The target is a probable chorismate pyruvate-lyase from Alteromonadaceae.

Target sequence: MQPQWCQPQDHHIGDPRLRNWLLDTGSLTERLQTHCRDFQVQVLGQRQAEISLEEIRQLSPNSKPFNLADWQVREVILWGDSQPWVFARSILPQALCSAELAGLGNQALGKLIFNDPRFVRQPFEICHISTTTTTTIAKALQLSDNRDLWGRRSVFMLDNLAMSVAEIFLPQAPAYADSQANL

Starting binder sequence: MTRKERAREELRERAARRGESLEEWLRHQAGEDPQRSVIGMFFLIGAEAAEILLEYPEEEARQ

Co-folded model of the target and the binder:
Amino acid sequence: MQPQWCQPQDHHIGDPRLRNWLLDTGSLTERLQTHCRDFQVQVLGQRQAEISLEEIRQLSPNSKPFNLADWQVREVILWGDSQPWVFARSILPQALCSAELAGLGNQALGKLIFNDPRFVRQPFEICHISTTTTTTIAKALQLSDNRDLWGRRSVFMLDNLAMSVAEIFLPQAPAYADSQANL
Amino acid sequence: MTRKERAREELRERAARRGESLEEWLRHQAGEDPQRSVIGMFFLIGAEAAEILLEYPEEEARQ
Repeated sequence: MQPQWCQPQDHHIGDPRLRNWLLDTGSLTERLQTHCRDFQVQVLGQRQAEISLEEIRQLSPNSKPFNLADWQVREVILWGDSQPWVFARSILPQALCSAELAGLGNQALGKLIFNDPRFVRQPFEICHISTTTTTTIAKALQLSDNRDLWGRRSVFMLDNLAMSVAEIFLPQAPAYADSQANL
Repeated sequence: MTRKERAREELRERAARRGESLEEWLRHQAGEDPQRSVIGMFFLIGAEAAEILLEYPEEEARQ
């Protein structure tokens, strides 16, 4: 089953720390850096790739014809002190990749967005990922932790162009109350 | 049909669009970047497809 995105008010988040991290409109990258001594962005890839129907619907709600060549999929892991903390999947218009995002490279996407006031963030959606699915993710990352995970997603607008940024907080992330950030 | 059986059919259809068998498609995905392949698969098709990719046998890689 794919991630099931909902509005924050439609899902009960009992932990105030987790809620604060999920709904923080500030720079996630800068916040993560305050919790570690060594922060790294691992770019897994940025290329034309397959996109789900649900992702298409989010980016093109008017049911316009969809062409994969108009988009790039960027996937990264954000690492704190050699621990994988965030998996991010972004769907970027090709037009932005050739212009405003041309210098992105190994930088965190949020750095460019946060520093450019033309980008307008739409409200967050959140998802809950049950332990059945998180076992598979933990195995792939060679982690022993097995807990429920949470993600967030927003659409950013620049003029008539839309892009999405989805972020999954991985088991060792400082967003979780039982996680020990490096101190 | 179970969710995992439905996911396997979806992967087979995606493989067929590339002119590949399911096995060829899975080998291609597993050989690129396992972390991205498993986690990204969750977004693309869902958890059941991620499980199928994670379970892809390494026996053929040894030969």

Every structure and outcome described here was computed, and none was measured in a laboratory.

## Variant 1: I39->E

The I39->E mutant was predicted to bind the target far less avidly than the starting design, which served as the first reference. In the binder's third helix, I39 had rested against target residues F87, I137 and L141. With glutamate there, the binder could not be placed reliably on the target. Those neighbours are all hydrophobic, so the likely cause was the cost of burying a charge among groups that cannot replace its water. The substitution was dropped.

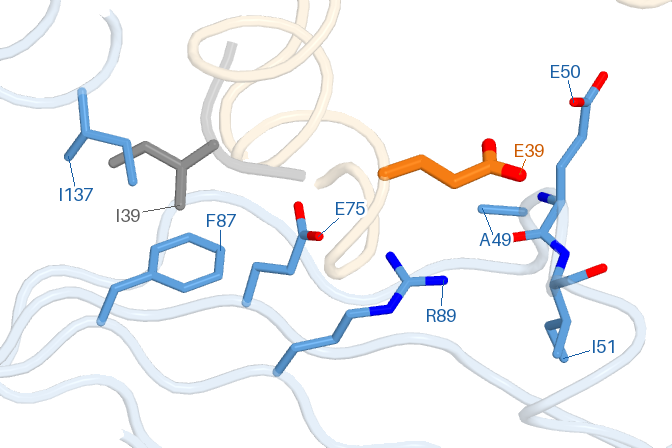
I39->E laid onto the reference pose near target residues E75, F87, R89 and I137, with the old side chain gray, the new one orange and the target's residues blue. Dashes in these pictures mark polar contacts in a single prediction; the description keeps to bonds found in a majority of the models.

## Variant 2: E48->M

The E48->M change seemed to hurt predicted binding badly. E48, in the binder's fourth helix, had formed a hydrogen bond to the backbone of target M1, and the variant had no dependable binding mode. Methionine is a poor substitute for a carboxylate as a hydrogen-bond acceptor, so it probably removed an anchor at the start of the target chain. E48 was retained.

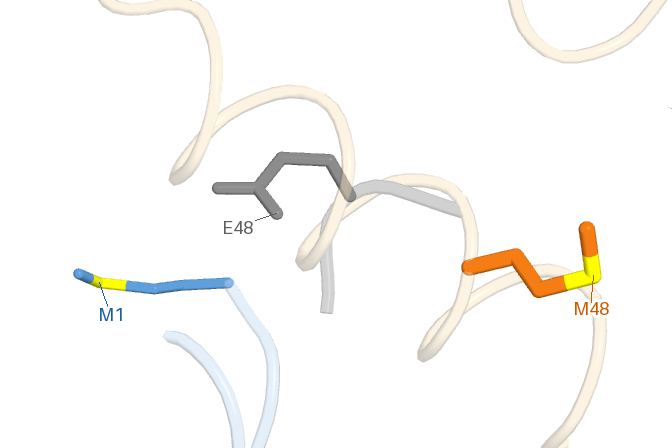
E48->M laid onto the reference pose, with target M1.

## Variant 3: G46->V

After G46->V, the binder was expected to hold the target much more loosely than the reference did. G46, in the loop between the binder's third and fourth helices, had only grazed target M1 and Q2, yet with valine the docking became uncertain. Glycine needs little room and permits backbone angles that a branched residue resists. Valine may therefore have crowded the target or distorted the turn. The glycine stayed.

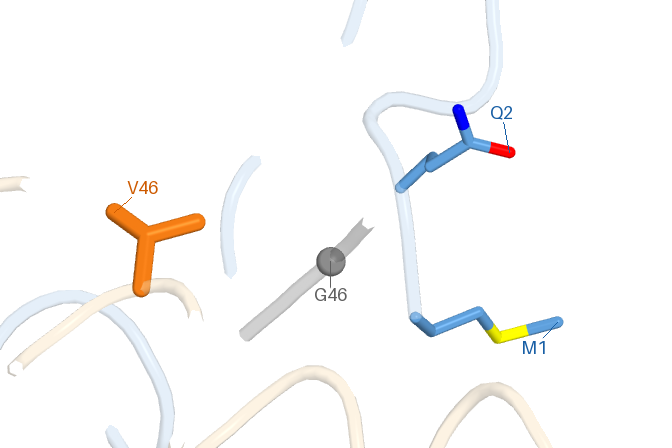
G46->V laid onto the reference pose, with target M1 and Q2.

## Variant 4: I45->V

The I45->V mutant was predicted to bind more avidly than the reference. This position in the binder's third helix made only glancing contact with target Q2, both before and after.

The differences lay elsewhere. Binder Q29 gained a backbone hydrogen bond to target R47, binder E32 paired its backbone with that of target L44, and binder Q35 bonded to the backbone of target K139. Binder V38 meanwhile lost its contact with target A140. Removing a methyl group may have let the binder settle differently, although the local contacts did not explain the gain. This variant became the reference.

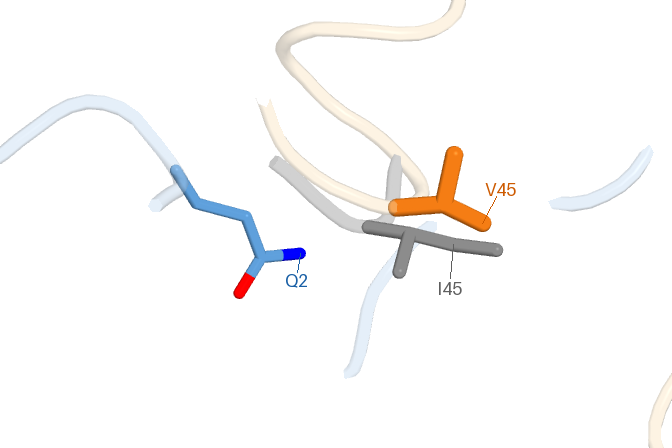
I45->V, with target Q2.

## Variant 5: W25->Y

The W25->Y change seemed to help predicted binding. In the binder's second helix, tryptophan had lain against target E50 and hydrogen-bonded to it, and tyrosine did both as well. Each offers an aromatic face and a donor suited to a carboxylate, and the smaller ring with its hydroxyl may have fitted more comfortably.

Binder V38 regained target A140, while the hydrogen bonds from binder Q29, E32 and D33 to target R47, L44 and Q42, respectively, disappeared. The backbone bonds that Q29 and E32 had gained with V45 were thus apparently dispensable. Y25 was carried forward with V45 in the new reference.

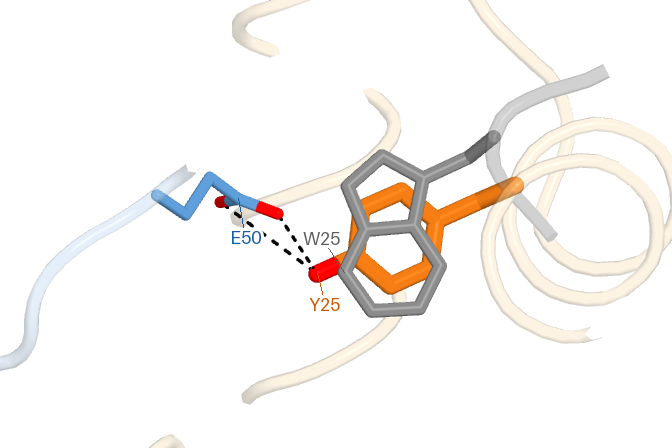
W25->Y, with target E50.

## Variant 6: D33->N

After D33->N, the binder was expected to hold the target about as tightly as the reference did. D33, in a binder loop, had been only just in reach of target Q42, and asparagine made no lasting contact. Binder R36 picked up a hydrogen bond to Q42, with no clear net benefit. The charge at position 33 appeared to matter little, and the reference was unchanged.

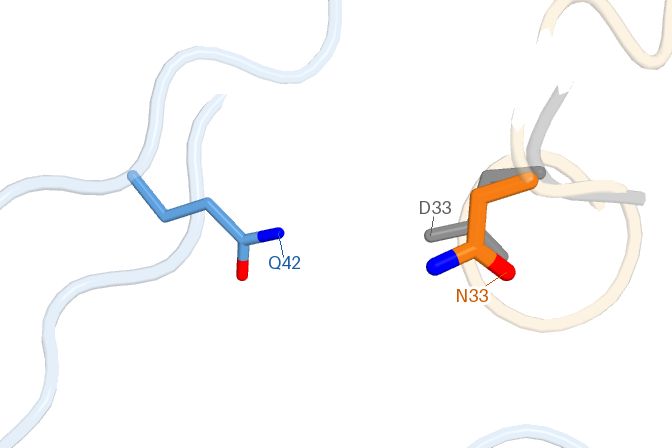
D33->N, with target Q42.

## Variant 7: L44->A

The L44->A mutant was predicted to bind about as well as the reference. Binder L44, in the third helix, had made a backbone hydrogen bond to target Q2 and leaned on target E50, I51 and S52. Alanine preserved the bond and the E50 contact but no longer reached I51 or S52.

Binder F42 also lost target Q2 and I168, and binder F43 lost target A166. In exchange, binder R18 bonded to the backbone of target Q48, and binder H28 and Q29 made backbone hydrogen bonds to target R47. Either these additions compensated, or the leucine side chain had contributed little. The reference kept L44.

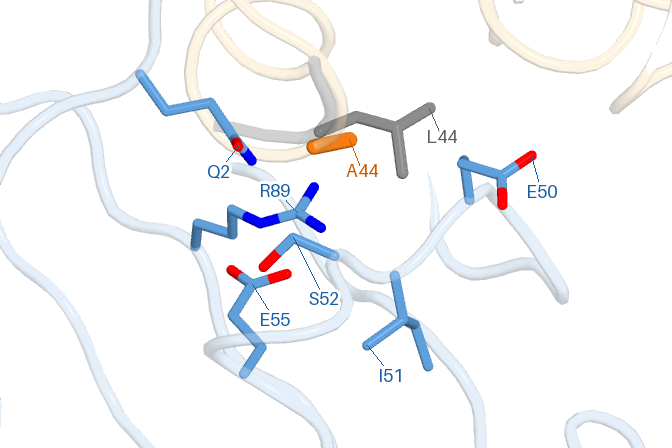
L44->A, with target Q2, E50, I51, S52, E55 and R89.

## Variant 8: E51->Y

The E51->Y change seemed to hurt predicted binding severely. E51, in the binder's fourth helix, had just brushed target T136, whereas tyrosine settled against target T136 and K139. However, binder A47 and E48 both lost their hydrogen bonds to the backbone of target M1, and binder V38 came away from target A140.

The bulky ring may have shifted the helix, buying local contact at the expense of the M1 anchor. That reading agreed with the result for E48->M. The substitution was not kept.

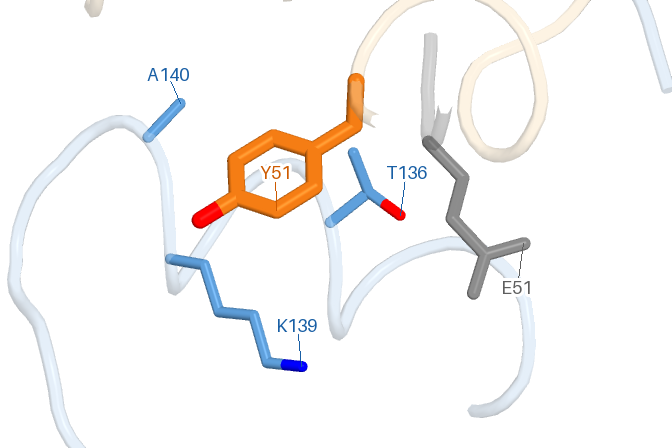
E51->Y, with target T136, K139 and A140.

## Variant 9: I39->M

After I39->M, the binder was expected to hold the target more tightly than the reference did. Methionine maintained the isoleucine's contacts with target F87, I137 and L141 and also reached target A140. Nearby, binder Q35 gained a hydrogen bond to target Q42 and contact with target L44, and binder R36 met target G45. Binder F42 gave up target Q2 and I168.

A longer, unbranched side chain probably followed this hydrophobic surface more closely. Glutamate is also flexible, so the contrast with I39->E suggested that nonpolar character was the first requirement and shape a refinement. M39 joined Y25 and V45 in the new reference.

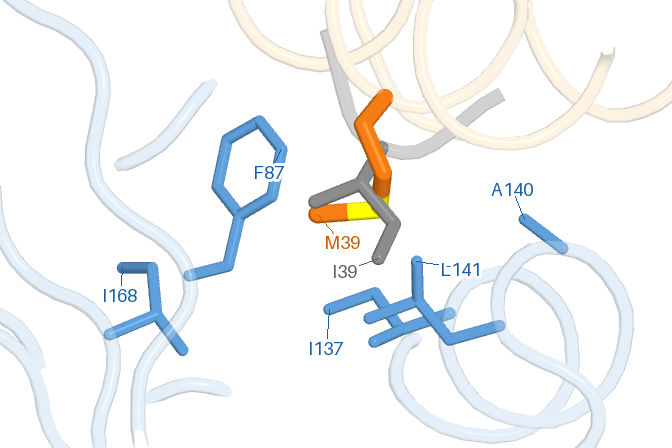
I39->M, with target F87, I137, A140, L141 and I168.

## Variant 10: S21->T

The S21->T mutant was predicted to bind much as the reference did. Neither residue at this binder loop position engaged the target consistently, so the extra methyl group had no evident partner. Binder F43 lost its contact with target A166 without a noticeable cost. S21 remained in place.

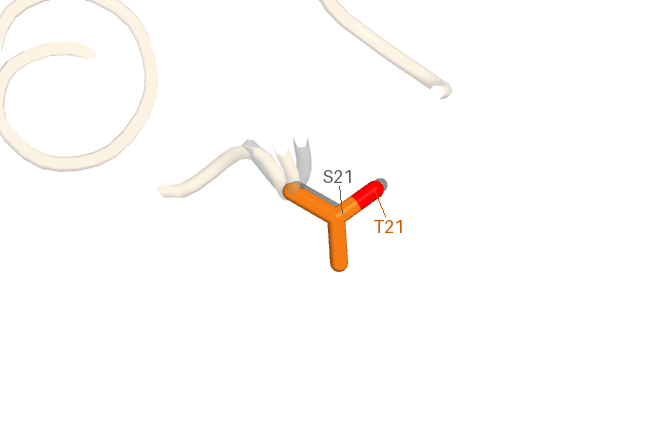
S21->T, with no target residue close enough to be drawn.

## Variant 11: K4->R

The K4->R change seemed to do essentially nothing to predicted binding. It preserved a positive charge in the binder's first helix, where neither side chain made a persistent contact with the target. Elsewhere, binder E51 moved against target T136 and hydrogen-bonded to it, but this brought no clear advantage. The substitution was set aside.

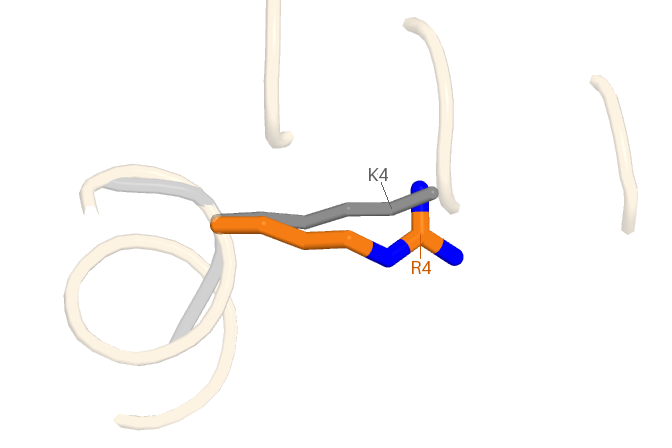
K4->R, with no target residue close enough to be drawn.

## Variant 12: E48->R

After E48->R, the binder was expected to hold the target far more loosely than the reference did. Glutamate had bonded to the backbone of target M1, and with arginine, as with methionine, no trustworthy arrangement of the complex emerged. Arginine is polar, but it donates hydrogen bonds and carries the opposite charge. Together, the two substitutions suggested a specific need for an acceptor, perhaps a negatively charged one. E48 was again retained.

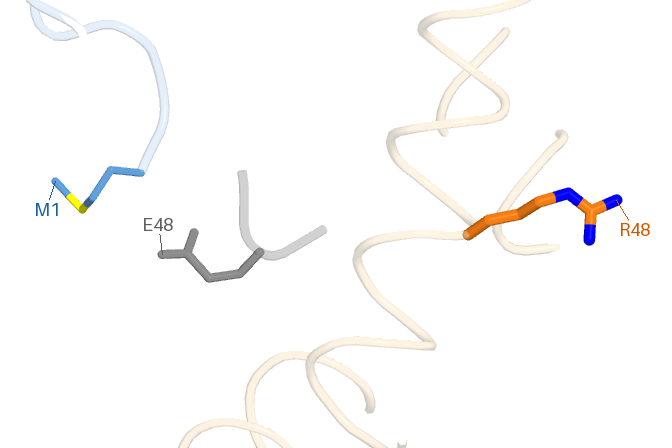
E48->R laid onto the reference pose, with target M1.

## Variant 13: R17->A

The R17->A mutant was predicted to bind about as avidly as the reference. R17, in the binder's first helix, had no regular partner on the target, and neither did alanine. Removing a long, charged side chain was presumably tolerated because it lay outside the interface and alanine suits a helix. The reference stood.

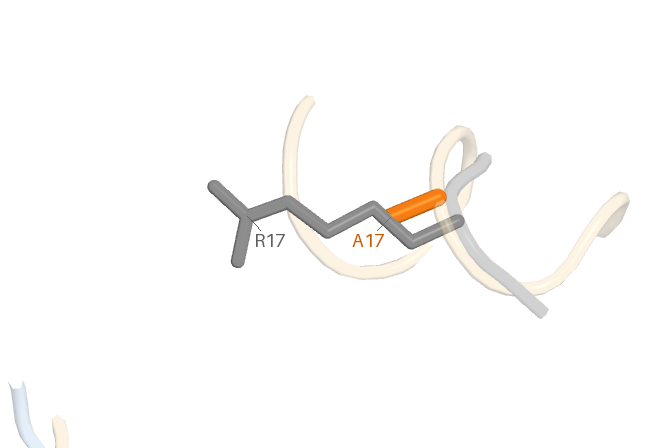
R17->A, with no target residue close enough to be drawn.

## Variant 14: L44->F

The L44->F change seemed to hurt predicted binding greatly. Phenylalanine at binder position 44 nevertheless kept the leucine's backbone hydrogen bond to target Q2 and its contacts with target E50, I51 and S52, so the contacts did not account for the drop. Since alanine had been tolerated, one possibility was that the site had an upper size limit and accommodated a rigid ring poorly. The leucine stayed.

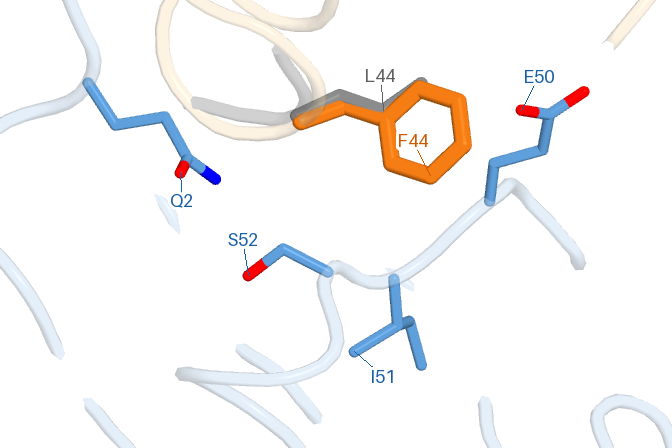
L44->F, with target Q2, E50, I51 and S52.

## Variant 15: E32->A

After E32->A, the binder was expected to hold the target more loosely than the reference did. From its loop, binder E32 had formed a salt bridge with target R47, while alanine found no stable partner. Binder Q35 also lost its hydrogen bond to target Q42, and binder R36 lost contact with target G45 and R47. The charge pair probably helped hold this whole stretch against the target strand. E32 was kept.

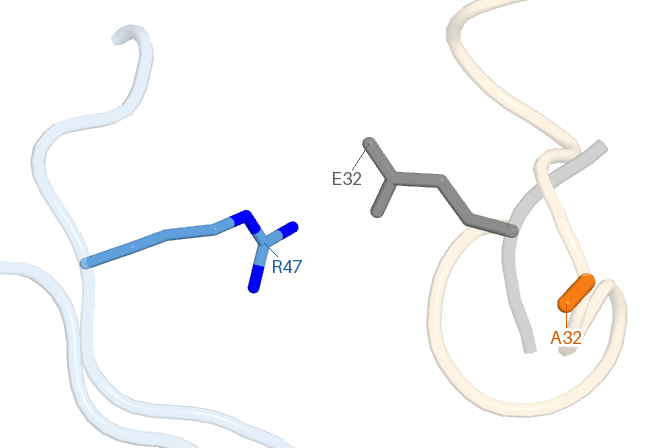
E32->A, with target R47.

## Variant 16: F42->W

The F42->W mutant was predicted to bind about as well as the reference. F42, in the binder's third helix, had sat against target P3, I129, T133 and I137. Tryptophan preserved those contacts, extended to target I168 and added a hydrogen bond to the backbone of target M1. The site evidently had room in the model for a larger ring, but the added contacts brought no clear gain. The substitution was not adopted.

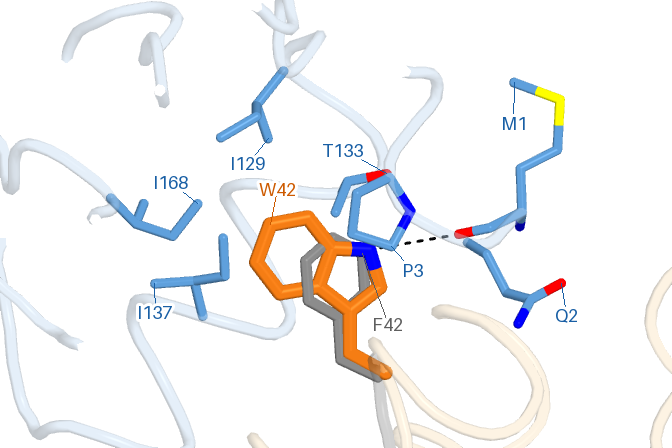
F42->W, with target M1, Q2, P3, I129, T133, I137 and I168.

## The final design and the target's preferences

The best design overall was variant 9, which carried W25->Y, I39->M and I45->V. It was predicted to bind far better than the starting design, with a confidently modelled interface.

Final binder sequence: MTRKERAREELRERAARRGESLEEYLRHQAGEDPQRSVMGMFFLVGAEAAEILLEYPEEEARQ

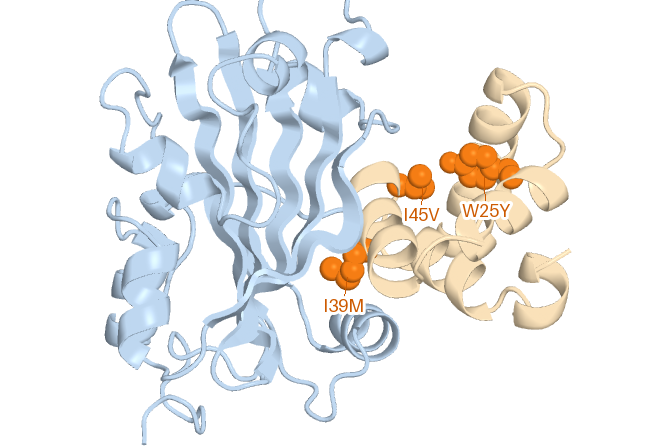
The whole final complex, with the target pale blue, the binder pale orange and the side chains that differ from the start as orange spheres.

The predictions favored a nonpolar centre supplied by the binder's third helix. At binder position 39, facing target F87, I137, A140 and L141, methionine was preferred to isoleucine, and glutamate was strongly disfavored. Position 42 accepted either phenylalanine or tryptophan. Binder F43, which bonded through its backbone to target Q2 and lay against target P3, F87, R89, A166 and I168, also appeared central but was never varied.

The predictions also favored preserving the backbone hydrogen bonds to target M1 and Q2, with glutamate at binder position 48 and glycine at 46. Valine was preferred to isoleucine at 45, and leucine or alanine suited 44. Because M1 begins the sequence shown, this anchor could differ if the natural chain extends further.

Around the centre, the models favored an acidic residue at binder position 32 for target R47 and tyrosine at 25 for target E50. The salt bridges from binder R14 to target E50 and from binder R36 to target E75 went untested, while the substitutions at binder positions 4, 17, 21 and 33 made little difference. The changes to avoid, by these predictions, were a charge at 39, loss of the carboxylate at 32 or 48, a branched residue at 46 and an aromatic ring at 44 or 51.